Side-chain swaps in a minibinder against tRNA-uridine aminocarboxypropyltransferase

Target, tRNA-uridine aminocarboxypropyltransferase from Pseudomonadota: MPRTDCPRCAYPQQSCVCFAINETSYQTQIVILQHPSEVKHAKNTARLISLVAPKTETIVGETPKDFGAVRGRLISNPNAVILFPTATSLALDESMDTMPIDTLIIIDGTWRKAKKIWLSNPWLHGMRVCHLKRPISSRYHIRSSRQPDGLASIEAAASALSQLGERNTGALVDALMAMQKCWPSRY

Starting minibinder, 86 residues: DPEIDREDRQYMLKELEDLLEEAKTMTPAARADSFAILLYPVATNRGASDESKERVLALIDLVERLAGEGMSKDSLREIARRVRNQ

Modelled complex:
Amino acid sequence: MPRTDCPRCAYPQQSCVCFAINETSYQTQIVILQHPSEVKHAKNTARLISLVAPKTETIVGETPKDFGAVRGRLISNPNAVILFPTATSLALDESMDTMPIDTLIIIDGTWRKAKKIWLSNPWLHGMRVCHLKRPISSRYHIRSSRQPDGLASIEAAASALSQLGERNTGALVDALMAMQKCWPSRY
Amino acid sequence: DPEIDREDRQYMLKELEDLLEEAKTMTPAARADSFAILLYPVATNRGASDESKERVLALIDLVERLAGEGMSKDSLREIARRVRNQ
């Protein structure tokens, strides 16, 4: 029996989650810097972010050249923040108190690959960097988590957007739960 | 699943120990960021054994001593507090 992926959500047809996608237009722009190894990863949740929030920009790469399409714009935006726990990152709520935030940058990869993107891209190091002070417990059970905050990318996005005051961030969580429920332990 | 969580934590502890060796060739800023990036997930994992928590807290203390003045200690202190309270 042939296995095909859904042309819209790119999950296997048997695990299609399109029925659970509630498209949402957030005021905060989401930009995902995605490690190439994640592009075809069947369980990657950054894909779900783009399905729920279609204005999301995803750029695949490891080096500054790879990110050239967005690098200049992001550097010149004082209201952009990187959601990533570094030595100098501030809690998101503390950063919100100092300057508004209109763009949320997510590094999508395992902690090792996200660290590689961070270290290989010095242009990121001058930007505002935030971490989640009290991240919610992960509800993502079908992939061993090696992400820096212990959350799937879509969970980190939902938590950050909710803290920023966006409405209907539950649409992101609903998409994740649908994917997990539809994800077969069997073929 | 406690066994999967234990394997993830043991993997992260091994990565931290390996990073201490790699740190010898990093700039102080890269070293501080690398440790902060690695250590943060430890505080968000639930179900850690007392033995794993003690080992992680010892590694956080060592990272604080190695990081020097070029690193914000607030993130390390927050991670340590979460590990202690789990």

The site on the target combined a helical face, bearing Trp111, Arg112, Lys115 and Trp118, with neighbouring loops. From binder helix 1, Tyr11 rested against target Arg146 and Glu15 paired with target Arg112. From binder helix 2, Asp33, Ala36, Ile37 and Leu38 covered the helical face and the target's Phe84–Ala87 loop, while Tyr40 and Thr44 reached target His131 and Pro135, respectively. All structures and outcomes here were computed from models of the interface, not measured.

Trial 1 made the binder swaps Asp8→Gln and Pro41→Tyr, which were predicted to boost binding greatly. Asp8, in helix 1, had only grazed target Ser145, whereas Gln8 hydrogen-bonded to the backbone of target Arg146. In helix 2, Pro41 had skimmed the target's Pro148–Gly150 loop, and the larger tyrosine lay against target Trp111, Asp149 and Gly150. The binder also shifted, its Arg46 meeting target Ile142 and forming a salt bridge with target Glu155. Either swap could have driven the gain, and this design became the parent.

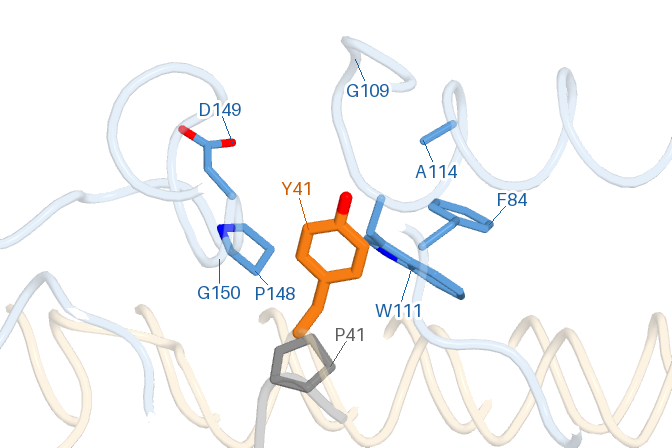
Pro41→Tyr, with the old side chain in gray, the new one in orange, and target residues including Trp111, Asp149 and Gly150 in blue. Dashes in these pictures mark polar contacts in a single prediction; only those that persist from model to model count as bonds in the text.

In trial 2, Ala30→Leu and Leu38→Phe left predicted binding essentially unchanged. Both sat in helix 2. Leu30 turned a marginal contact with target Leu119 into hydrophobic packing, and Phe38 leaned on target Trp111 as leucine had. The added bulk brought no net benefit, so the parent was kept.

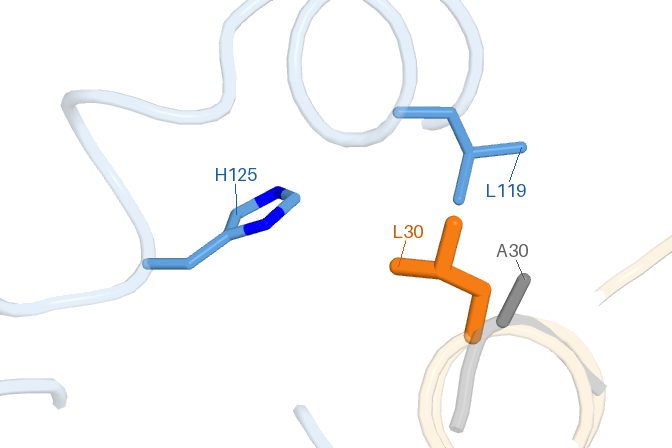
Ala30→Leu beside target Leu119 and His125.

Trial 3 combined Glu22→Met with Tyr40→Phe and was predicted to diminish binding sharply. The variant could not be placed reliably on the target. In the parent, Glu22 of helix 1 formed salt bridges with target Arg112 and Lys115, while Tyr40 lay on target Pro85 and hydrogen-bonded to the backbone of target Leu132. Methionine lacks the charge and phenylalanine the hydroxyl, so either loss might have mattered. Neither swap was kept.

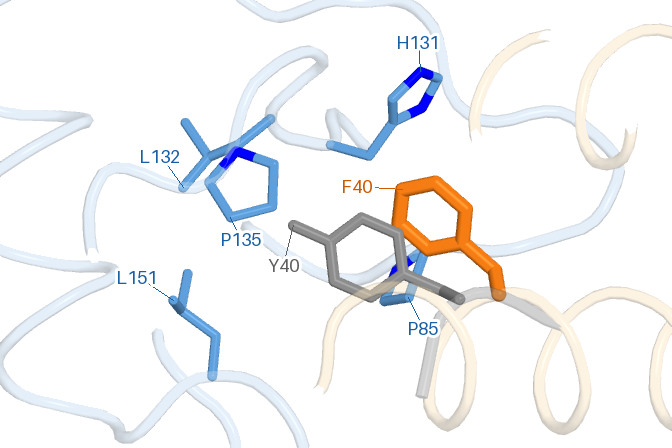
Tyr40→Phe laid onto the parent's pose, with target Pro85, His131 and Leu132.

Ser34→Phe and Gly47→Lys, in trial 4, were predicted to diminish binding severely and were dropped. No dependable complex emerged. Ser34 in helix 2 had lightly touched target Trp111, Lys115 and Leu119, and Gly47, in a binder loop, had brushed target Ser144 and Ser145. A phenyl ring may have lacked room, or the loop may have needed glycine's flexibility.

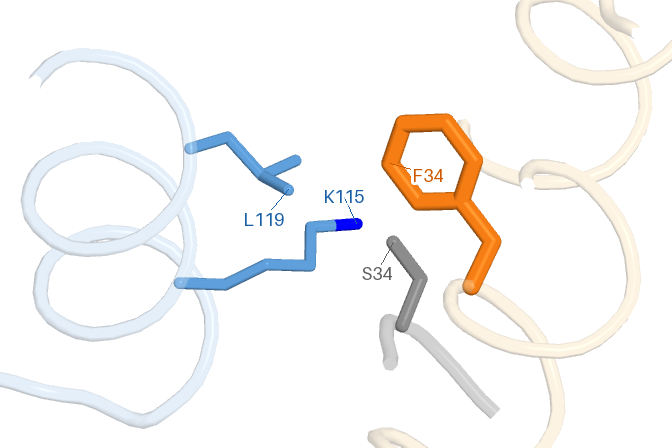
Ser34→Phe overlaid on the parent's pose near target Lys115 and Leu119.

For trial 5, Ala32→Met with Asp33→Ser, the prediction was greatly diminished binding. The docking was uncertain, and the parent stayed. In helix 2, Ala32 had hardly met target Ala87, but Asp33 had nestled against target Thr86 and Trp118, hydrogen-bonding to that tryptophan and to the backbone of target Ala87. Serine was perhaps too short to span those partners, although the bulkier methionine could also have interfered.

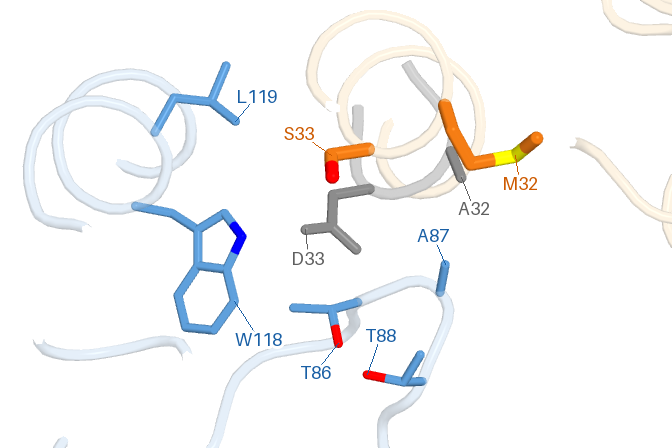
Asp33→Ser and Ala32→Met on the parent's pose, with target Thr86, Ala87 and Trp118.

Trial 6 introduced Ser34→Ala and Tyr40→Phe, and predicted binding held about level. Ala34 kept only a faint contact with target Lys115. Phe40 gave up the hydrogen bond to target Leu132 but packed against target Pro85 and Leu151. The hydroxyl thus seemed dispensable here, which pointed to Glu22→Met as the likelier cause of the loss in trial 3. The parent was retained.

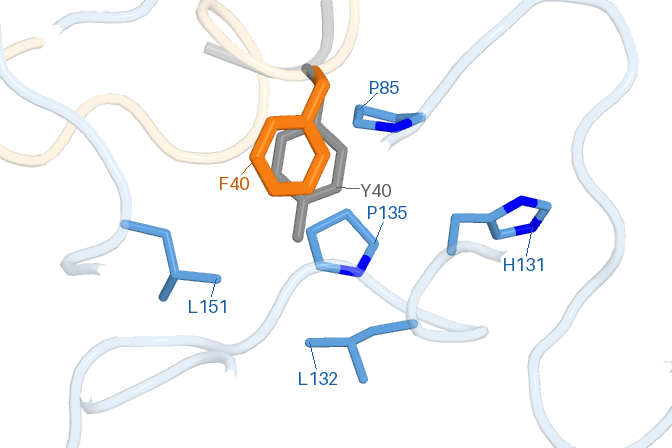
Tyr40→Phe among target Pro85, Leu132 and Leu151.

Trial 7, Ala30→Lys plus Ile37→Phe, was predicted to diminish binding heavily. It yielded no trustworthy pose and was set aside. Ile37 in helix 2 had fitted against target Phe84 and Lys115, its backbone hydrogen-bonded to that of target Pro85. A rigid ring might have pried this close approach apart, while Lys30 would have brought a charge near the target's hydrophobic Leu119.

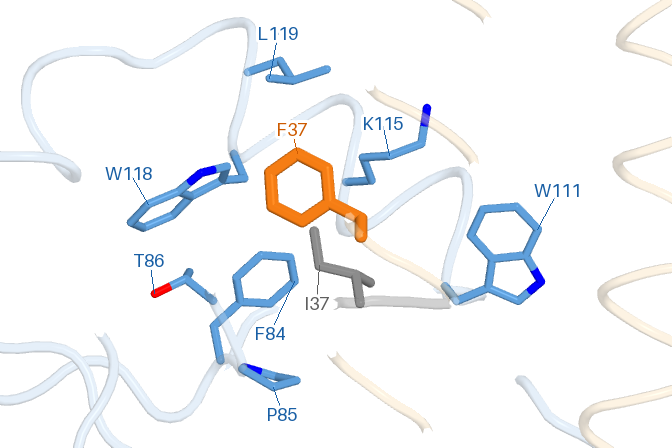
Ile37→Phe with target Phe84, Pro85, Trp111 and Lys115.

In trial 8, Gln8→Asn and Tyr41→Ala were predicted to diminish binding. The shorter Asn8 lost the hydrogen bond to target Arg146 and merely skimmed target Ser144 and Ser145. Ala41 still packed on target Trp111, but no longer on target Asp149 or Gly150. As the pose moved, binder Asp18 lost its salt bridge to target Arg112, binder Tyr40 its bond to target Leu132, and binder Arg46 its contact with target Ile142. The cost could not be assigned to one swap, and the parent stood.

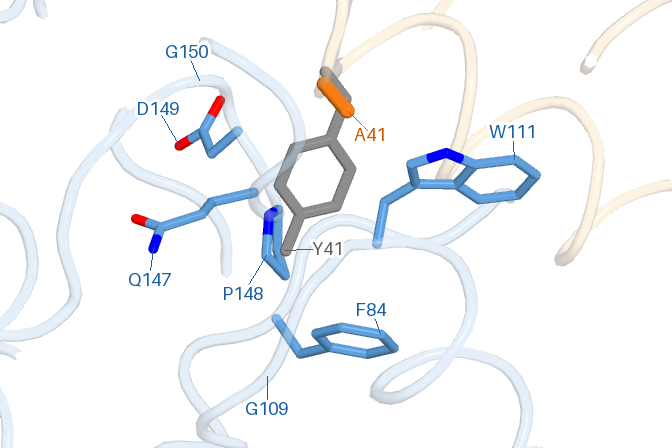
Tyr41→Ala near target Trp111, Asp149 and Gly150.

Trial 9 paired Glu22→Asp with Leu38→Glu, and predicted binding diminished steeply. The binder found no convincing position, and both swaps were discarded. Asp22 kept the negative charge but may have fallen short of target Arg112 and Lys115. Glu38 put a carboxylate where leucine had covered target Trp111, probably a costly place to strip water from a charge.

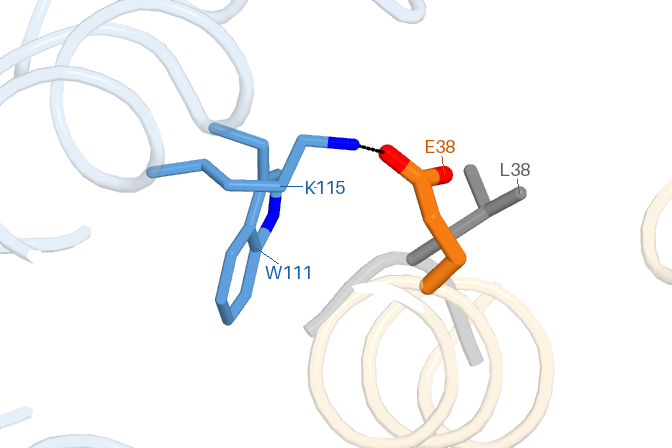
Leu38→Glu next to target Trp111 and Lys115.

With Gln8→Lys and Leu38→Val, trial 10 was predicted to diminish binding greatly. Lys8 lost the hydrogen bond to target Arg146 and only brushed that loop, possibly deterred by the arginine's like charge. Val38 still met target Trp111, though with a smaller side chain to offer. Binder Arg46 also parted from target Ile142 and Glu155. The parent remained in place.

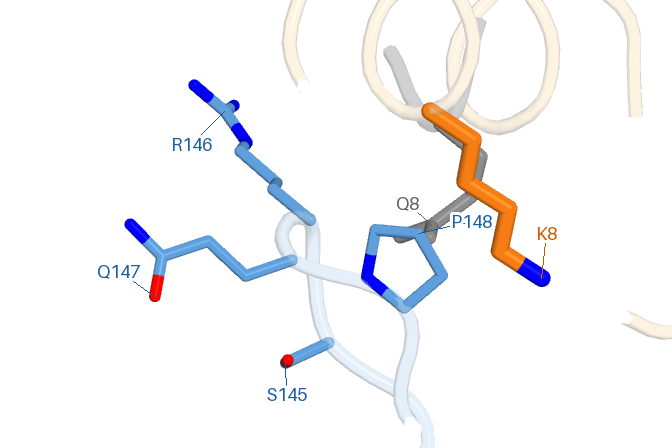
Gln8→Lys beside the target loop from Ser145 to Pro148.

Trial 11 brought in Glu15→Trp and Ala36→Gly, which together were predicted to diminish binding drastically. The complex was too uncertain to interpret and was not pursued. Glu15 had lain along target Trp111 and Arg112 and formed a salt bridge with the latter, which tryptophan could not do. Glycine removed the methyl group that had rested on target Thr86 and Ala87, and may also have loosened helix 2.

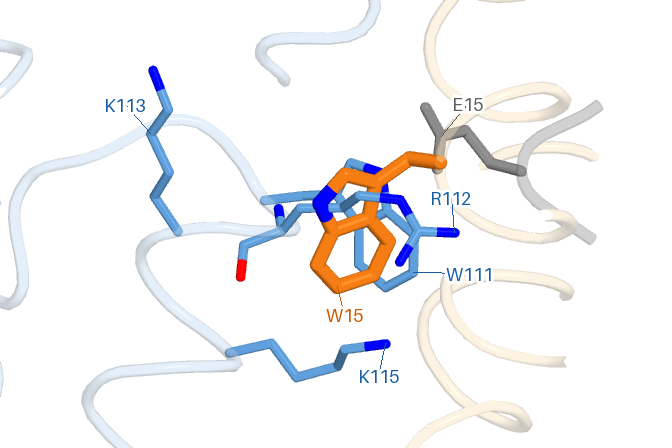
Glu15→Trp superposed on the parent's pose, with target Trp111, Arg112 and Lys115.

Leu38→Phe and Glu69→Gln, in trial 12, were predicted to boost binding. Phe38 kept the contact with target Trp111, now between aromatic rings, while binder Arg46 lost its packing on target Ile142. Position 69, in binder helix 3, had no lasting target contact before or after. Since Phe38 had brought no gain alongside Leu30 in trial 2, the contacts did not settle why this pair helped. Both swaps passed into the new parent.

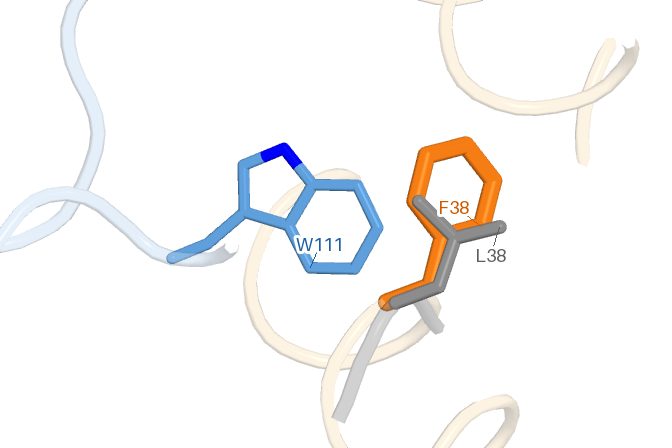
Leu38→Phe against target Trp111.

In trial 13, Glu15→Val and Asp18→Tyr strongly diminished predicted binding. No credible arrangement was found, so the parent carried on. The swaps removed acids from helix 1 near target Arg112, which Glu15 had salt-bridged and Asp18 only grazed in this parent. Losing the charge match with that basic patch was a plausible cause.

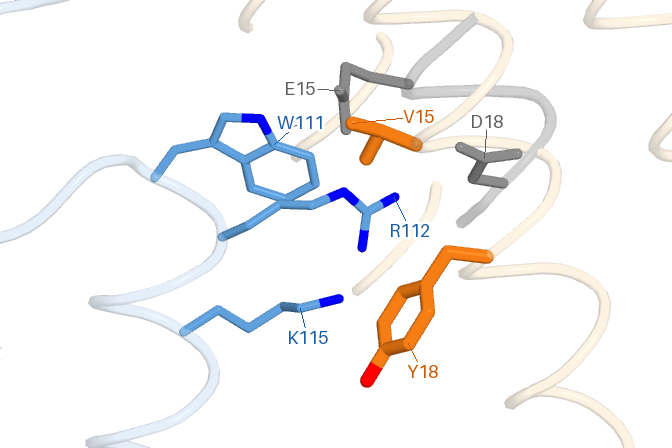
Glu15→Val and Asp18→Tyr laid onto the parent's pose beside target Trp111, Arg112 and Lys115.

Trial 14 tested Glu15→Asp with Ala30→Trp and was predicted to diminish binding by a wide margin. Its placement was unresolved, and it went no further. Aspartate preserved the charge but may have lacked the length to lie across target Trp111 and reach target Arg112. Alternatively, tryptophan may have been too large beside target Leu119, where leucine had been tolerated.

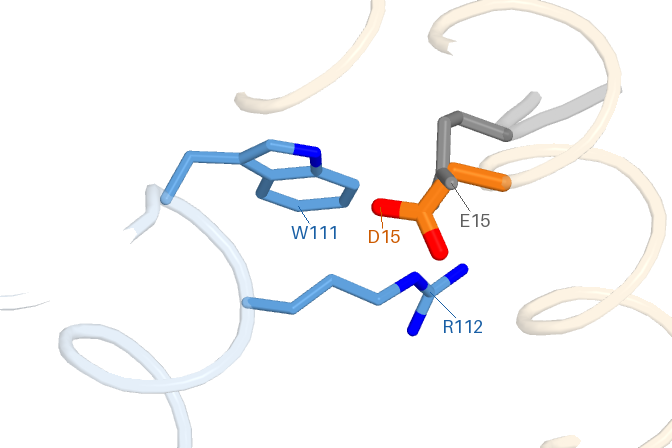
Glu15→Asp on the parent's pose, with target Trp111 and Arg112.

The swaps of trial 15, Ile37→Glu and Phe38→Tyr, were predicted to diminish binding severely. The binding geometry could not be established, and the parent was unchanged. Both added polarity to the hydrophobic middle of helix 2, a charge by target Phe84 and a hydroxyl by target Trp111. Burying them may have cost more than nearby target Lys115 could repay.

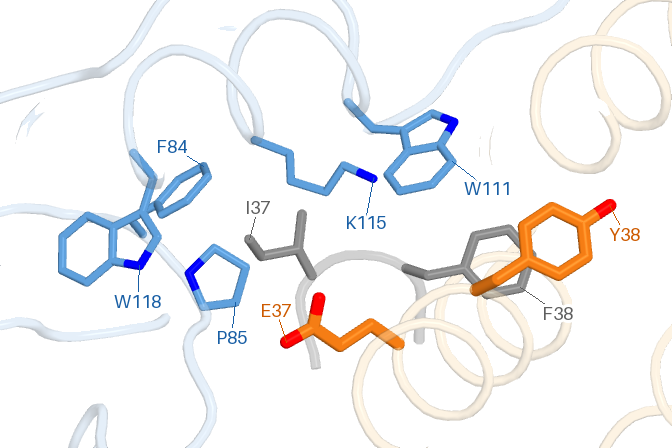
Ile37→Glu and Phe38→Tyr overlaid on the parent's pose, with target Phe84, Trp111 and Lys115.

Trial 16 made Ile4→Arg and Ala58→Arg, a pair predicted to boost binding. Ile4 in helix 1 had leaned on target Arg146, yet Arg4 scarcely reached target Ser145, and position 58 in helix 3 made no consistent contact in either form. The pose shifted, bringing binder Tyr11, Phe38 and Tyr40 against target Arg146, Pro148 and His131, respectively. Binder Glu15 came off target Trp111, and the hydrogen bonds to the backbones of target Pro85 and Leu132 were lost. The arginines' own contacts did not explain the gain, which may have come from this reseating. The variant became the parent.

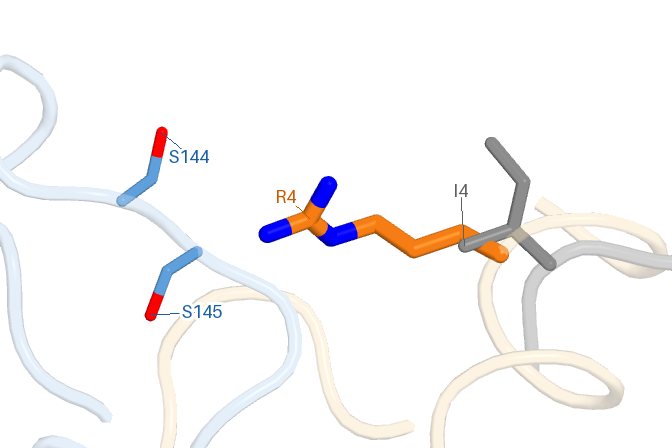
Ile4→Arg near target Ser144 and Ser145, with the old binder laid onto the new pose.

In trial 17, Arg31→Gln and Tyr41→Ala were predicted to boost binding, and both were kept. Position 31 in helix 2 had no stable target contact either way. Ala41 stayed on target Trp111 but gave up tyrosine's packing on target Asp149 and Gly150 and the backbone hydrogen bond to the latter. Binder Arg4 now hydrogen-bonded to the backbone of target Arg146 despite their like charges, and binder Tyr11 left that arginine and hydrogen-bonded to target Trp111. Binder Phe38 lost target Pro148, and binder Thr44 lost a hydrogen bond to the backbone of target Leu151. Ala41 had been part of a losing pair in trial 8, so its effect may have depended on the pose or the accompanying swap.

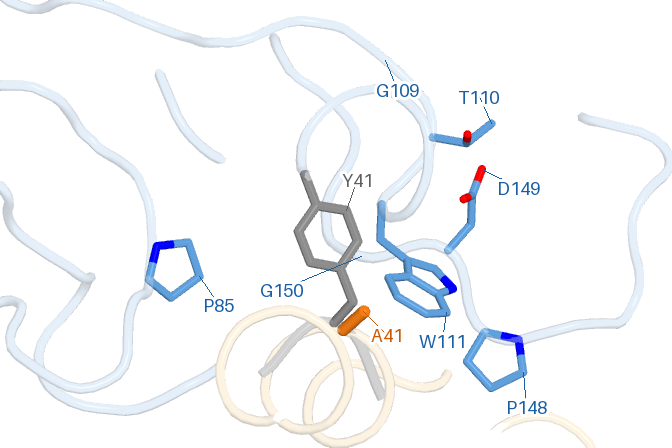
Tyr41→Ala among target Trp111, Pro148, Asp149 and Gly150.

The design from trial 17 was the best overall and was predicted to bind far better than the start. It carried Ile4→Arg, Asp8→Gln, Arg31→Gln, Leu38→Phe, Pro41→Ala, Ala58→Arg and Glu69→Gln.

Final sequence: DPERDREQRQYMLKELEDLLEEAKTMTPAAQADSFAIFLYAVATNRGASDESKERVLRLIDLVERLAGQGMSKDSLREIARRVRNQ

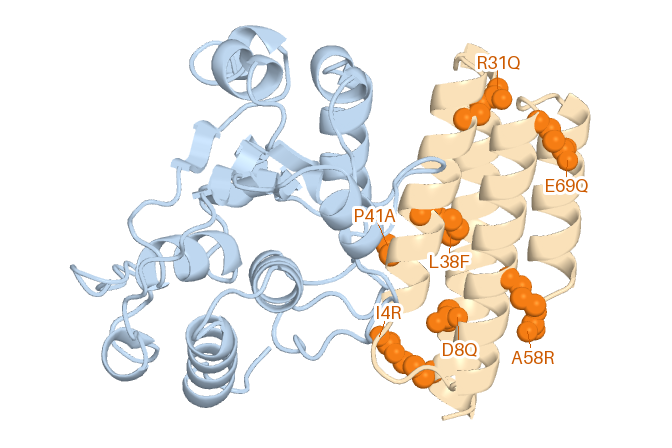
The whole final complex, with the target in pale blue, the binder in pale orange and the side chains that differ from the start as orange spheres.

The predictions favored a binder that surrounded target Trp111 with nonpolar side chains, in the end Leu19, Ile37, Phe38 and Ala41, with a hydrogen bond from binder Tyr11. Leucine or phenylalanine suited position 38, and tyrosine or alanine suited position 41, depending on context. Beside that patch they favored glutamates at binder positions 15 and 22, facing target Arg112 and Lys115. Binder Asp33 and the small Ala36 fitted target Thr86 and Ala87, and either tyrosine or phenylalanine at position 40 covered target Pro85. At position 8, glutamine was the residue carried by every improved design.

Because the swaps came in pairs, the warnings were inferences. The predictions disfavored designs that shortened or neutralized the binder's acids at 15, 22 or 33, put a charge at 37 or 38, or placed a large ring at 34 or 37. Extra bulk did not reliably help, and every gain came with changed contacts elsewhere, so each side chain had to suit the pose of the whole binder.